Interviewer: A phenylalanine on one of the target's helices, with glutamates close by, stands out at this site. The target is a DUF2508 domain-containing protein from Bacillota, possibly just one domain of it, and the binder is a nanobody.

Target: MENALSTYIGKLTGRFSGIKNSIKSEDTGRESQEMLECVQKAMTEWCEAEKFFENVSEPELVDYAIFRIEACKKRYMYLLKKAKDMGIKVDL

Starting nanobody: QVQLQESGGGLVQAGGSLRLSCAVSGITFSDAYMYWYRQAPGKQRELVAIITPSLSTYYADSAKGRFTISRDNTKNTVYLQMDNLKPEDTAVYYCNAIADGARYWGQGTQVTVSS

Structure prediction before any mutation:
Amino acid sequence: MENALSTYIGKLTGRFSGIKNSIKSEDTGRESQEMLECVQKAMTEWCEAEKFFENVSEPELVDYAIFRIEACKKRYMYLLKKAKDMGIKVDL
Amino acid sequence: QVQLQESGGGLVQAGGSLRLSCAVSGITFSDAYMYWYRQAPGKQRELVAIITPSLSTYYADSAKGRFTISRDNTKNTVYLQMDNLKPEDTAVYYCNAIADGARYWGQGTQVTVSS
Repeated sequence: MENALSTYIGKLTGRFSGIKNSIKSEDTGRESQEMLECVQKAMTEWCEAEKFFENVSEPELVDYAIFRIEACKKRYMYLLKKAKDMGIKVDL
Repeated sequence: QVQLQESGGGLVQAGGSLRLSCAVSGITFSDAYMYWYRQAPGKQRELVAIITPSLSTYYADSAKGRFTISRDNTKNTVYLQMDNLKPEDTAVYYCNAIADGARYWGQGTQVTVSS
């Protein structure tokens, strides 16, 4: 399960890998650290949404769980792109 | 144009196995959420199983331990392996996808389990 999720995350993240050299940042200041924390939190929330879906016992919650996963994924991908645009290297 | 085409249904004796396939075109399959539903005569359509792009799965209680959903993104195809079939599994099985904010249905394939 988590290996499959890690693989999928890697494939999505790899869509940005061709610009990795342009993303690196020497800035470890407050703004860069806050963005890294946002990216990490978003990834954690996506993982939690996937686990919630796997443990859904009520059929009525299935659609909610699916939409939650998709929302978390989109937010993670947005924050990853924003960190890239700021020149921050994200090591995931 | 989105198309979902189920196959693999048929008549099988109780205790037997079947594998359903659903070939999908017209969407980015690797990002699609794939579902199997079934509808028995006189009953409401019910969810059987789901597989997500990240390969997370959900099974209805009636399917747990007997059915396995899987996907092959190189063939744009989702599968439902059904083992230890019971007469209660007799139904039309439908493939369903959520992609790009929309839900799409296949035409269904008949599964009949005789005692």

Designer: That is the target's F53, numbering each chain sequentially rather than by an antibody scheme. The nanobody's CDR2 loop gathers around it, while CDR1 reaches the target's Y8, R15, I66 and E70. Every structure and effect here comes from computation, not measurement.

Interviewer: The first candidate combines Y35Q in CDR1 with S54A and S56Y in CDR2. Y35 grazes the target's D63 and I66. S54 and S56 both hydrogen-bond to target E50, and S56 also to E54.

Designer: The calculation strongly disfavors it. Y56 lies against target L5, F53 and E54, but the E50 bonds go, the pose shifts, and CDR1 loses its links to Y8, R15 and E70. No single mutation can be blamed.

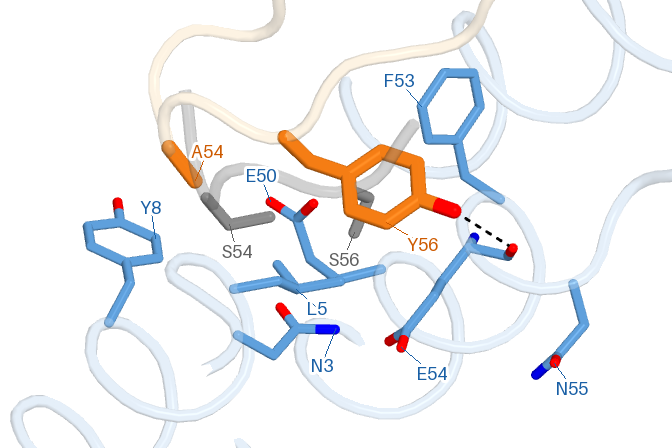
S56Y and S54A near target L5, Y8, E50, F53 and E54, with old side chains gray, new ones orange and target residues blue. In every panel, a dashed line is a polar contact in that particular model; the description keeps to bonds found in a majority of the models.

Interviewer: What about T52D, where the CDR2 threonine rests on target F53?

Designer: It is predicted to weaken binding sharply, and no reliable pose emerges. A carboxylate probably suits neither the aromatic ring nor the acidic E50 nearby.

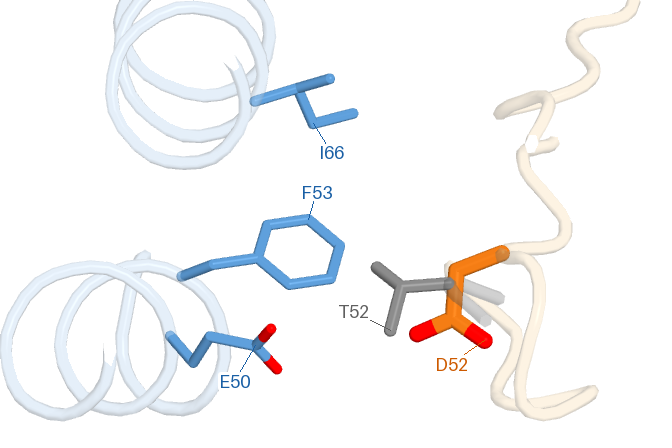
T52D with target E50, F53 and I66.

Interviewer: And S30V? That CDR1 serine only brushes target Y8.

Designer: The prediction is essentially unchanged. Valine makes no consistent contact, so the position seems peripheral. The starting design stays.

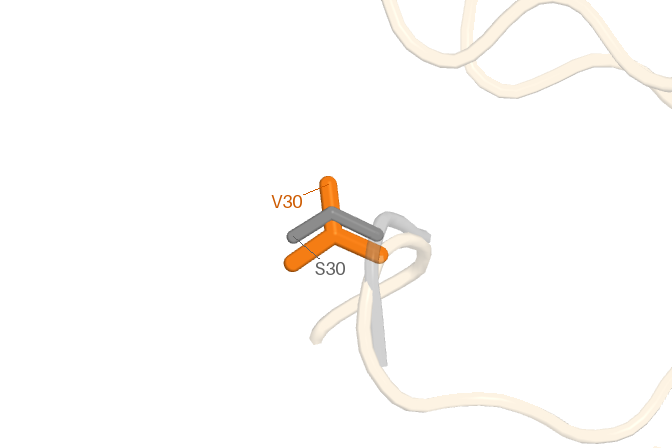
S30V, with no target residue close enough to be drawn.

Interviewer: L55G removes a CDR2 side chain that sits against target A4.

Designer: This is expected to help, and it becomes the best design so far. G55 hardly meets the target, but its neighbors rearrange: T52 hydrogen-bonds to target E50, and the backbone of T57 bonds to target E54 in place of S56. Glycine's flexibility may let the loop settle better.

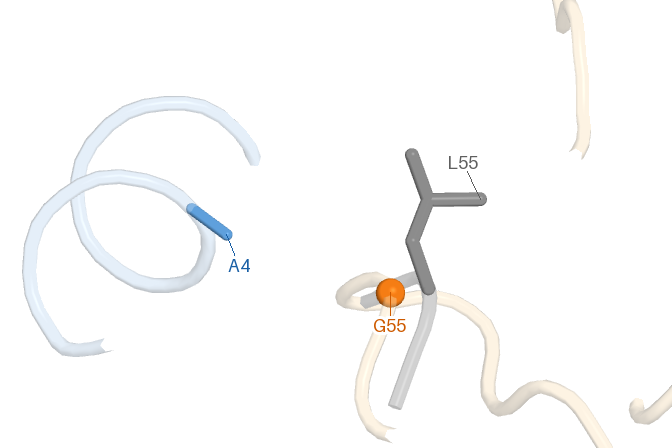
L55G beside target A4.

Interviewer: On that background come Y33F in CDR1 and I50V in CDR2. Y33 lies on target I66 and E70, hydrogen-bonding to the latter, and I50 touches target F53 and I66.

Designer: The pair is predicted to strengthen binding and is carried forward. F33 gives up the hydrogen bond but adds target I69, while V50 keeps F53. The pose shifts: D31 forms a salt bridge with target K73 and Y35 bonds to D63, though T52 and S56 let go of E50. Trimming both side chains may improve the fit against this hydrophobic patch, but their shares can't be separated.

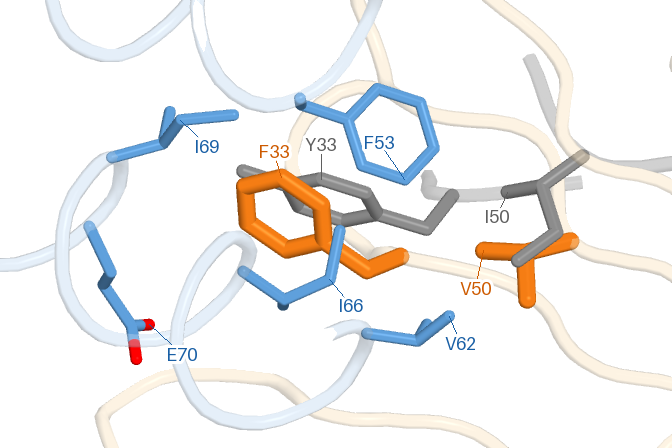
Y33F and I50V among target F53, V62, I66, I69 and E70.

Interviewer: Suppose F33Y and V50I reverse that, together with P53I. F33 covers target I66, I69 and E70, V50 meets target F53, and the CDR2 proline leans on target Y8.

Designer: That is expected to hurt badly, and the model finds no convincing pose. Losing proline could loosen the loop, although the reversions may contribute too.

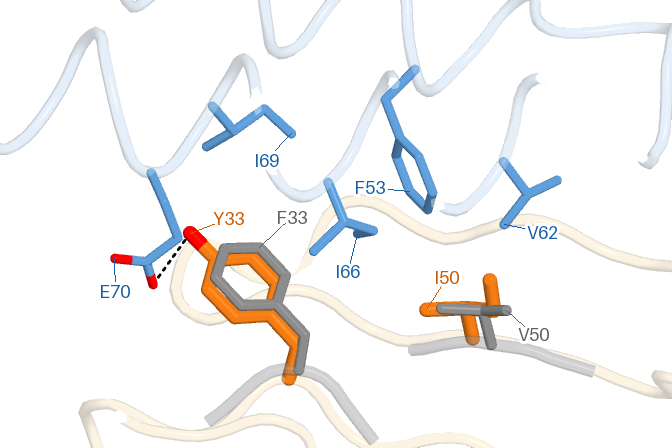
F33Y and V50I with target F53, V62, I66, I69 and E70.

Interviewer: Take F33N with Y35W. F33 has that same patch, and Y35 touches target V62 and hydrogen-bonds to D63.

Designer: The calculation disfavors this candidate. N33 bonds to target E70 and W35 to D63, but the I69 contact and D31's salt bridge disappear. The polar bonds apparently don't compensate for the altered packing.

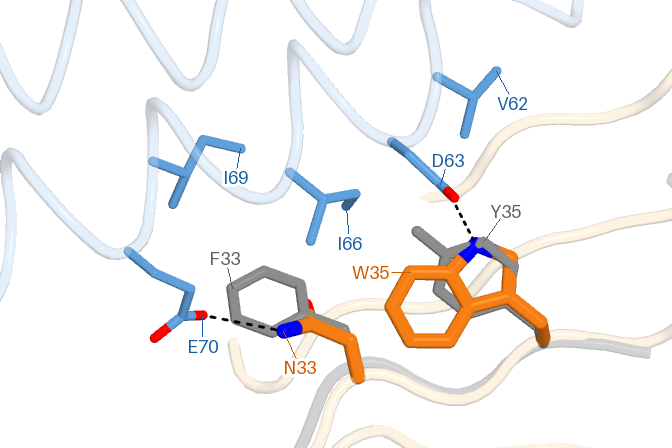
Y35W and F33N near target V62, D63, I66, I69 and E70.

Interviewer: What if F33Y and V50I, at the I66 and F53 contacts, come with Y58F? In CDR2, Y58 spans target F53, V56, P59 and V62.

Designer: Predicted binding is much weaker. F58 keeps those partners, but Y33 trades target I69 for a bond to E70, I50 moves off F53, and D31 loses K73. With the reversions shared by both steep drops, I suspect them, though neither candidate isolates them.

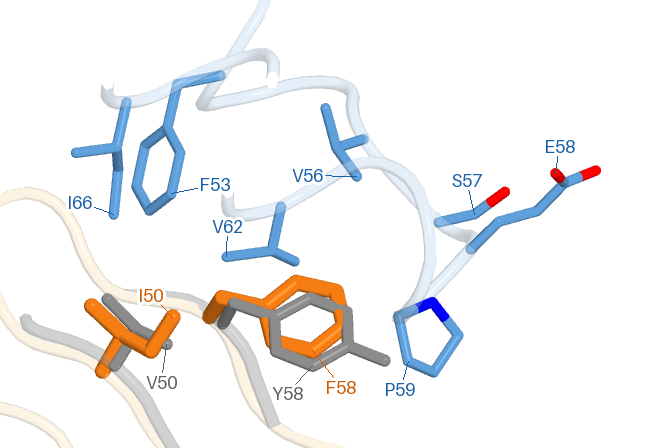
Y58F and V50I with target F53, V56, P59, V62 and I66.

Interviewer: Next, Y35F and S54T. Y35 bonds to target D63, while S54 touches target Y8 and bonds to E50.

Designer: These are expected to hurt. F35 sits on target I66 and cannot make the D63 bond, and T54 only skims E50. Threonine's branch close to the backbone may fit this loop poorly.

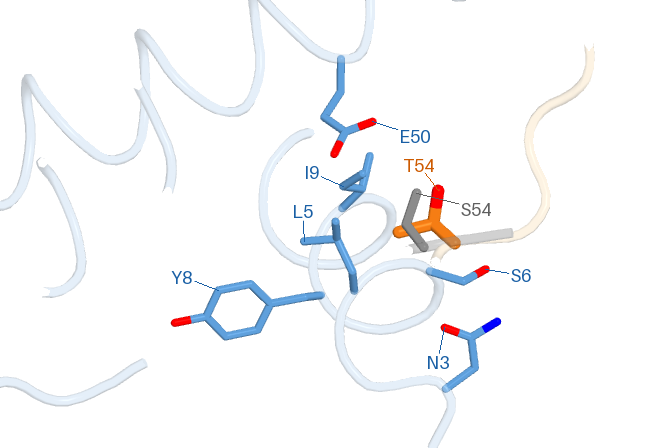
S54T near target L5, Y8 and E50.

Interviewer: In CDR3, D100 makes a salt bridge with target K74 and a backbone bond to E70, whose negative charge is close to its own. What does D100N do?

Designer: The calculation shows no real preference, so it isn't kept. N100 retains the backbone bond and hydrogen-bonds to K74. Relief from repulsion plausibly offsets the lost salt bridge.

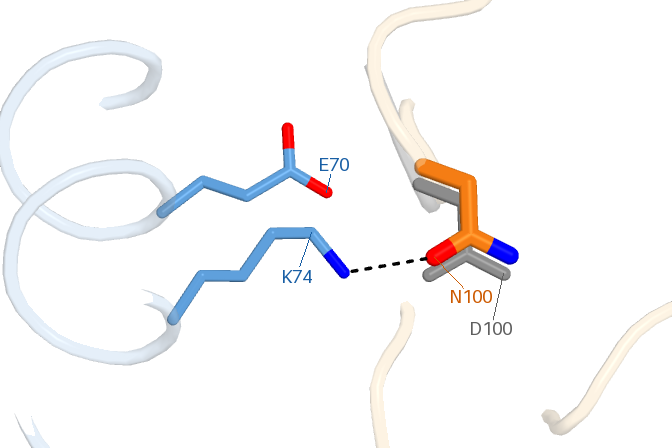
D100N with target E70 and K74.

Interviewer: Consider Y35E, P53L and R103V. Y35 and CDR3's R103 both engage target D63, the arginine through a salt bridge, and P53 contacts target Y8.

Designer: They are heavily disfavored by the calculation, with no dependable pose. Adding an acid near D63 while removing its positive partner looks unfavorable, and the proline's loss may also matter.

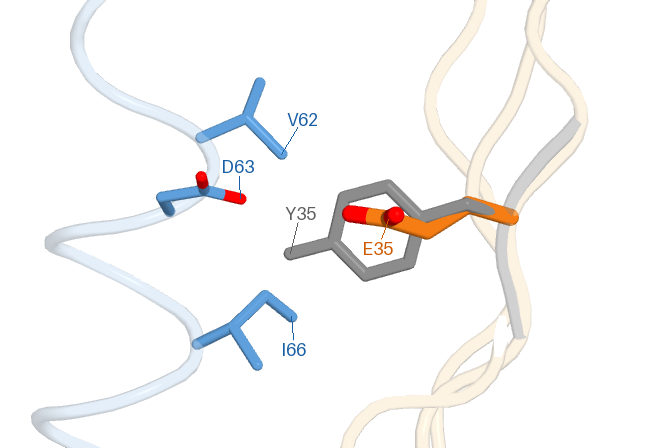
Y35E, laid onto the earlier design's pose, with target V62, D63 and I66.

Interviewer: How about Y35F with G101H? Y35 meets target V62 and D63, and the backbone of G101 in CDR3 bonds to target E70.

Designer: A large weakening of binding is predicted. H101 keeps that bond and presses on target E70 and K74, while F35 makes only glancing contacts. The histidine may crowd CDR3, but the contacts don't clearly explain so big a drop.

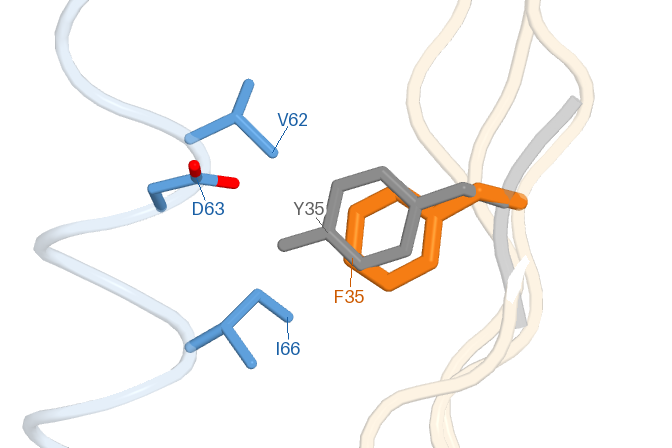
Y35F beside target V62, D63 and I66.

Interviewer: And Y35W alone, replacing the tyrosine at target V62 and D63?

Designer: It is expected to hurt greatly, and the pose becomes uncertain. Tryptophan is probably too bulky here. Its milder result alongside F33N could mean the smaller neighbor leaves it room.

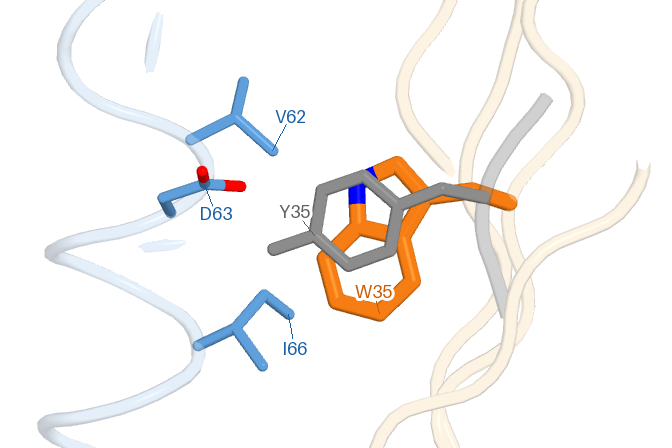
Y35W beside target V62, D63 and I66.

Interviewer: Now D31Q, S56N and Y58W. D31 pairs with target K73, S56 touches target F53 and bonds to E54, and Y58 covers the patch from target F53 to V62.

Designer: The calculation disfavors the combination. N56 hydrogen-bonds to target E50 and E54, and W58 to the backbone of V56, yet Q31 has no stable partner and D100 loses its bond to E70. Gains in CDR2 seem not to repay losses across the interface.

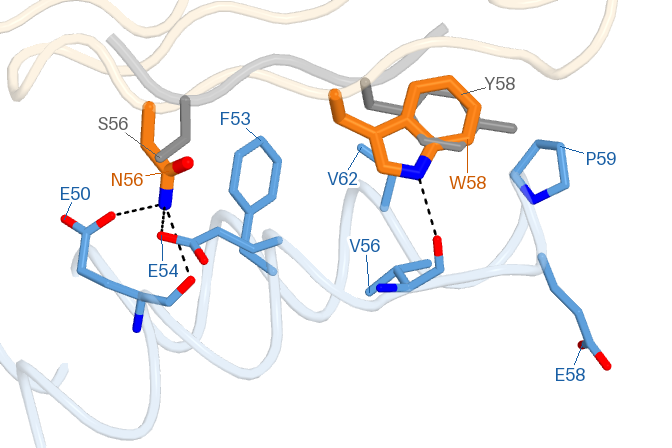
Y58W and S56N with target E50, F53, E54, V56, P59 and V62.

Interviewer: D31I and R103S replace the residues that form salt bridges with target K73 and D63.

Designer: Binding is predicted to weaken greatly, with no trustworthy pose. Those charge pairs may help orient the nanobody, though their separate worth is unknown.

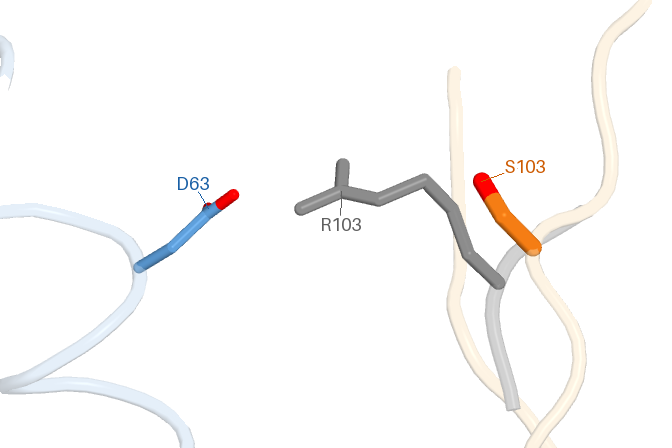
R103S, laid onto the earlier design's pose, with target D63.

Interviewer: Then Y35L, S54L and D100N. Y35 bonds to target D63, S54 touches Y8 and bonds to E50, and D100 sits between E70 and K74.

Designer: This candidate is favored by the calculation and becomes the best design so far. L54 nestles against target Y8 and E50, L35 just grazes I66, and N100 hydrogen-bonds to K74. Since D100N alone changes little, the leucines are the likelier cause, perhaps through added packing at 54 or less crowding at 35. The tyrosine's bond to D63 appears dispensable.

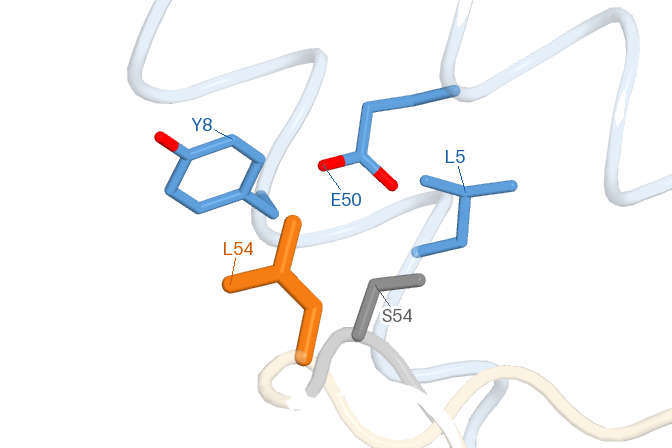
S54L with target L5, Y8 and E50.

Interviewer: From there, S56M and I98H. S56 rests on target F53, and I98 in CDR3 on target I66 and F67.

Designer: They are expected to hurt considerably. M56 reaches target Y8 and E54 as well, and H98 adds a bond to E70, but F33 loses its contact with E70. A polar ring may suit the hydrophobic patch poorly, or methionine may crowd CDR2.

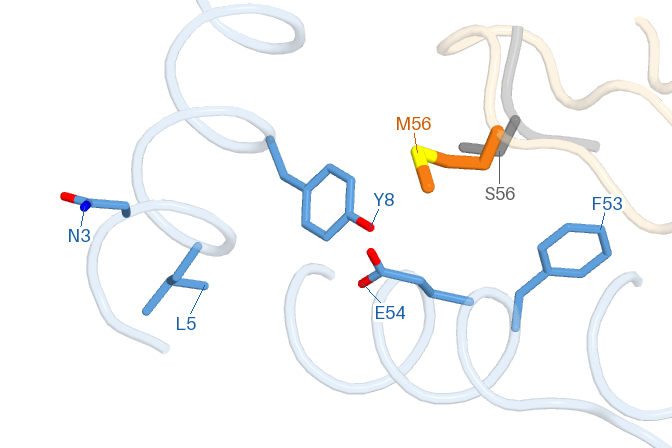
S56M near target L5, Y8, F53 and E54.

Interviewer: What about Y58P with N100E? Y58 lies across target F53, V56 and V62, and N100 bonds to target E70 and K74.

Designer: The calculation strongly disfavors them. P58 retains only F53, and L54 and S56 lose packing as well, suggesting a distorted CDR2. E100 forms a salt bridge with K74 but drops the backbone bond to E70.

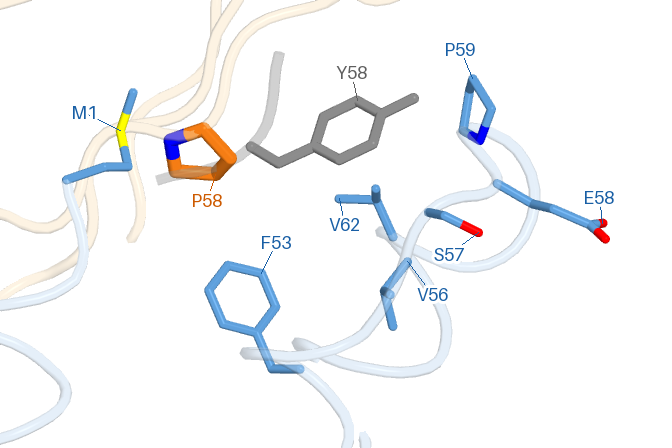
Y58P with target F53, V56, P59 and V62.

Interviewer: Which design is best overall?

Designer: The one carrying Y33F, Y35L, I50V, S54L, L55G and D100N. It is predicted to bind far more strongly than the start, with a confidently modelled interface.

Final nanobody: QVQLQESGGGLVQAGGSLRLSCAVSGITFSDAFMLWYRQAPGKQRELVAVITPLGSTYYADSAKGRFTISRDNTKNTVYLQMDNLKPEDTAVYYCNAIANGARYWGQGTQVTVSS

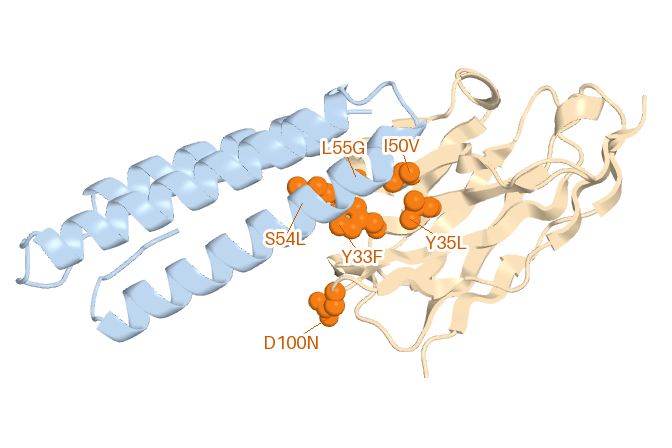
The final complex, with the target pale blue, the binder pale orange and side chains that differ from the start as orange spheres.

Interviewer: So what does this target want from a binder?

Designer: The predictions favor well-fitted, largely nonpolar cover for its hydrophobic surface. The nanobody's V50, T52, S56 and aromatic Y58 surround target F53, with Y58 and framework L47 reaching V62. Phenylalanine at 33 and isoleucine at 98 cover the patch around target I66. Leucine at 54 meets target Y8, leucine suits 35, and glycine is preferred to leucine at 55.

Around that core, they favor complementary polar groups: D31 for target K73, R103 for target D63, and the backbone at 100 and 101 for target E70, with asparagine or aspartate at 100 facing K74.

The clearest things to avoid are aspartate at 52 and tryptophan at 35. On evidence from combined mutations only, the predictions also discourage bulk at 56 or 101, proline at 58, replacing the nanobody's P53, and giving up the salt bridges at 31 and 103. An extra hydrogen bond seldom seems worth disturbed packing.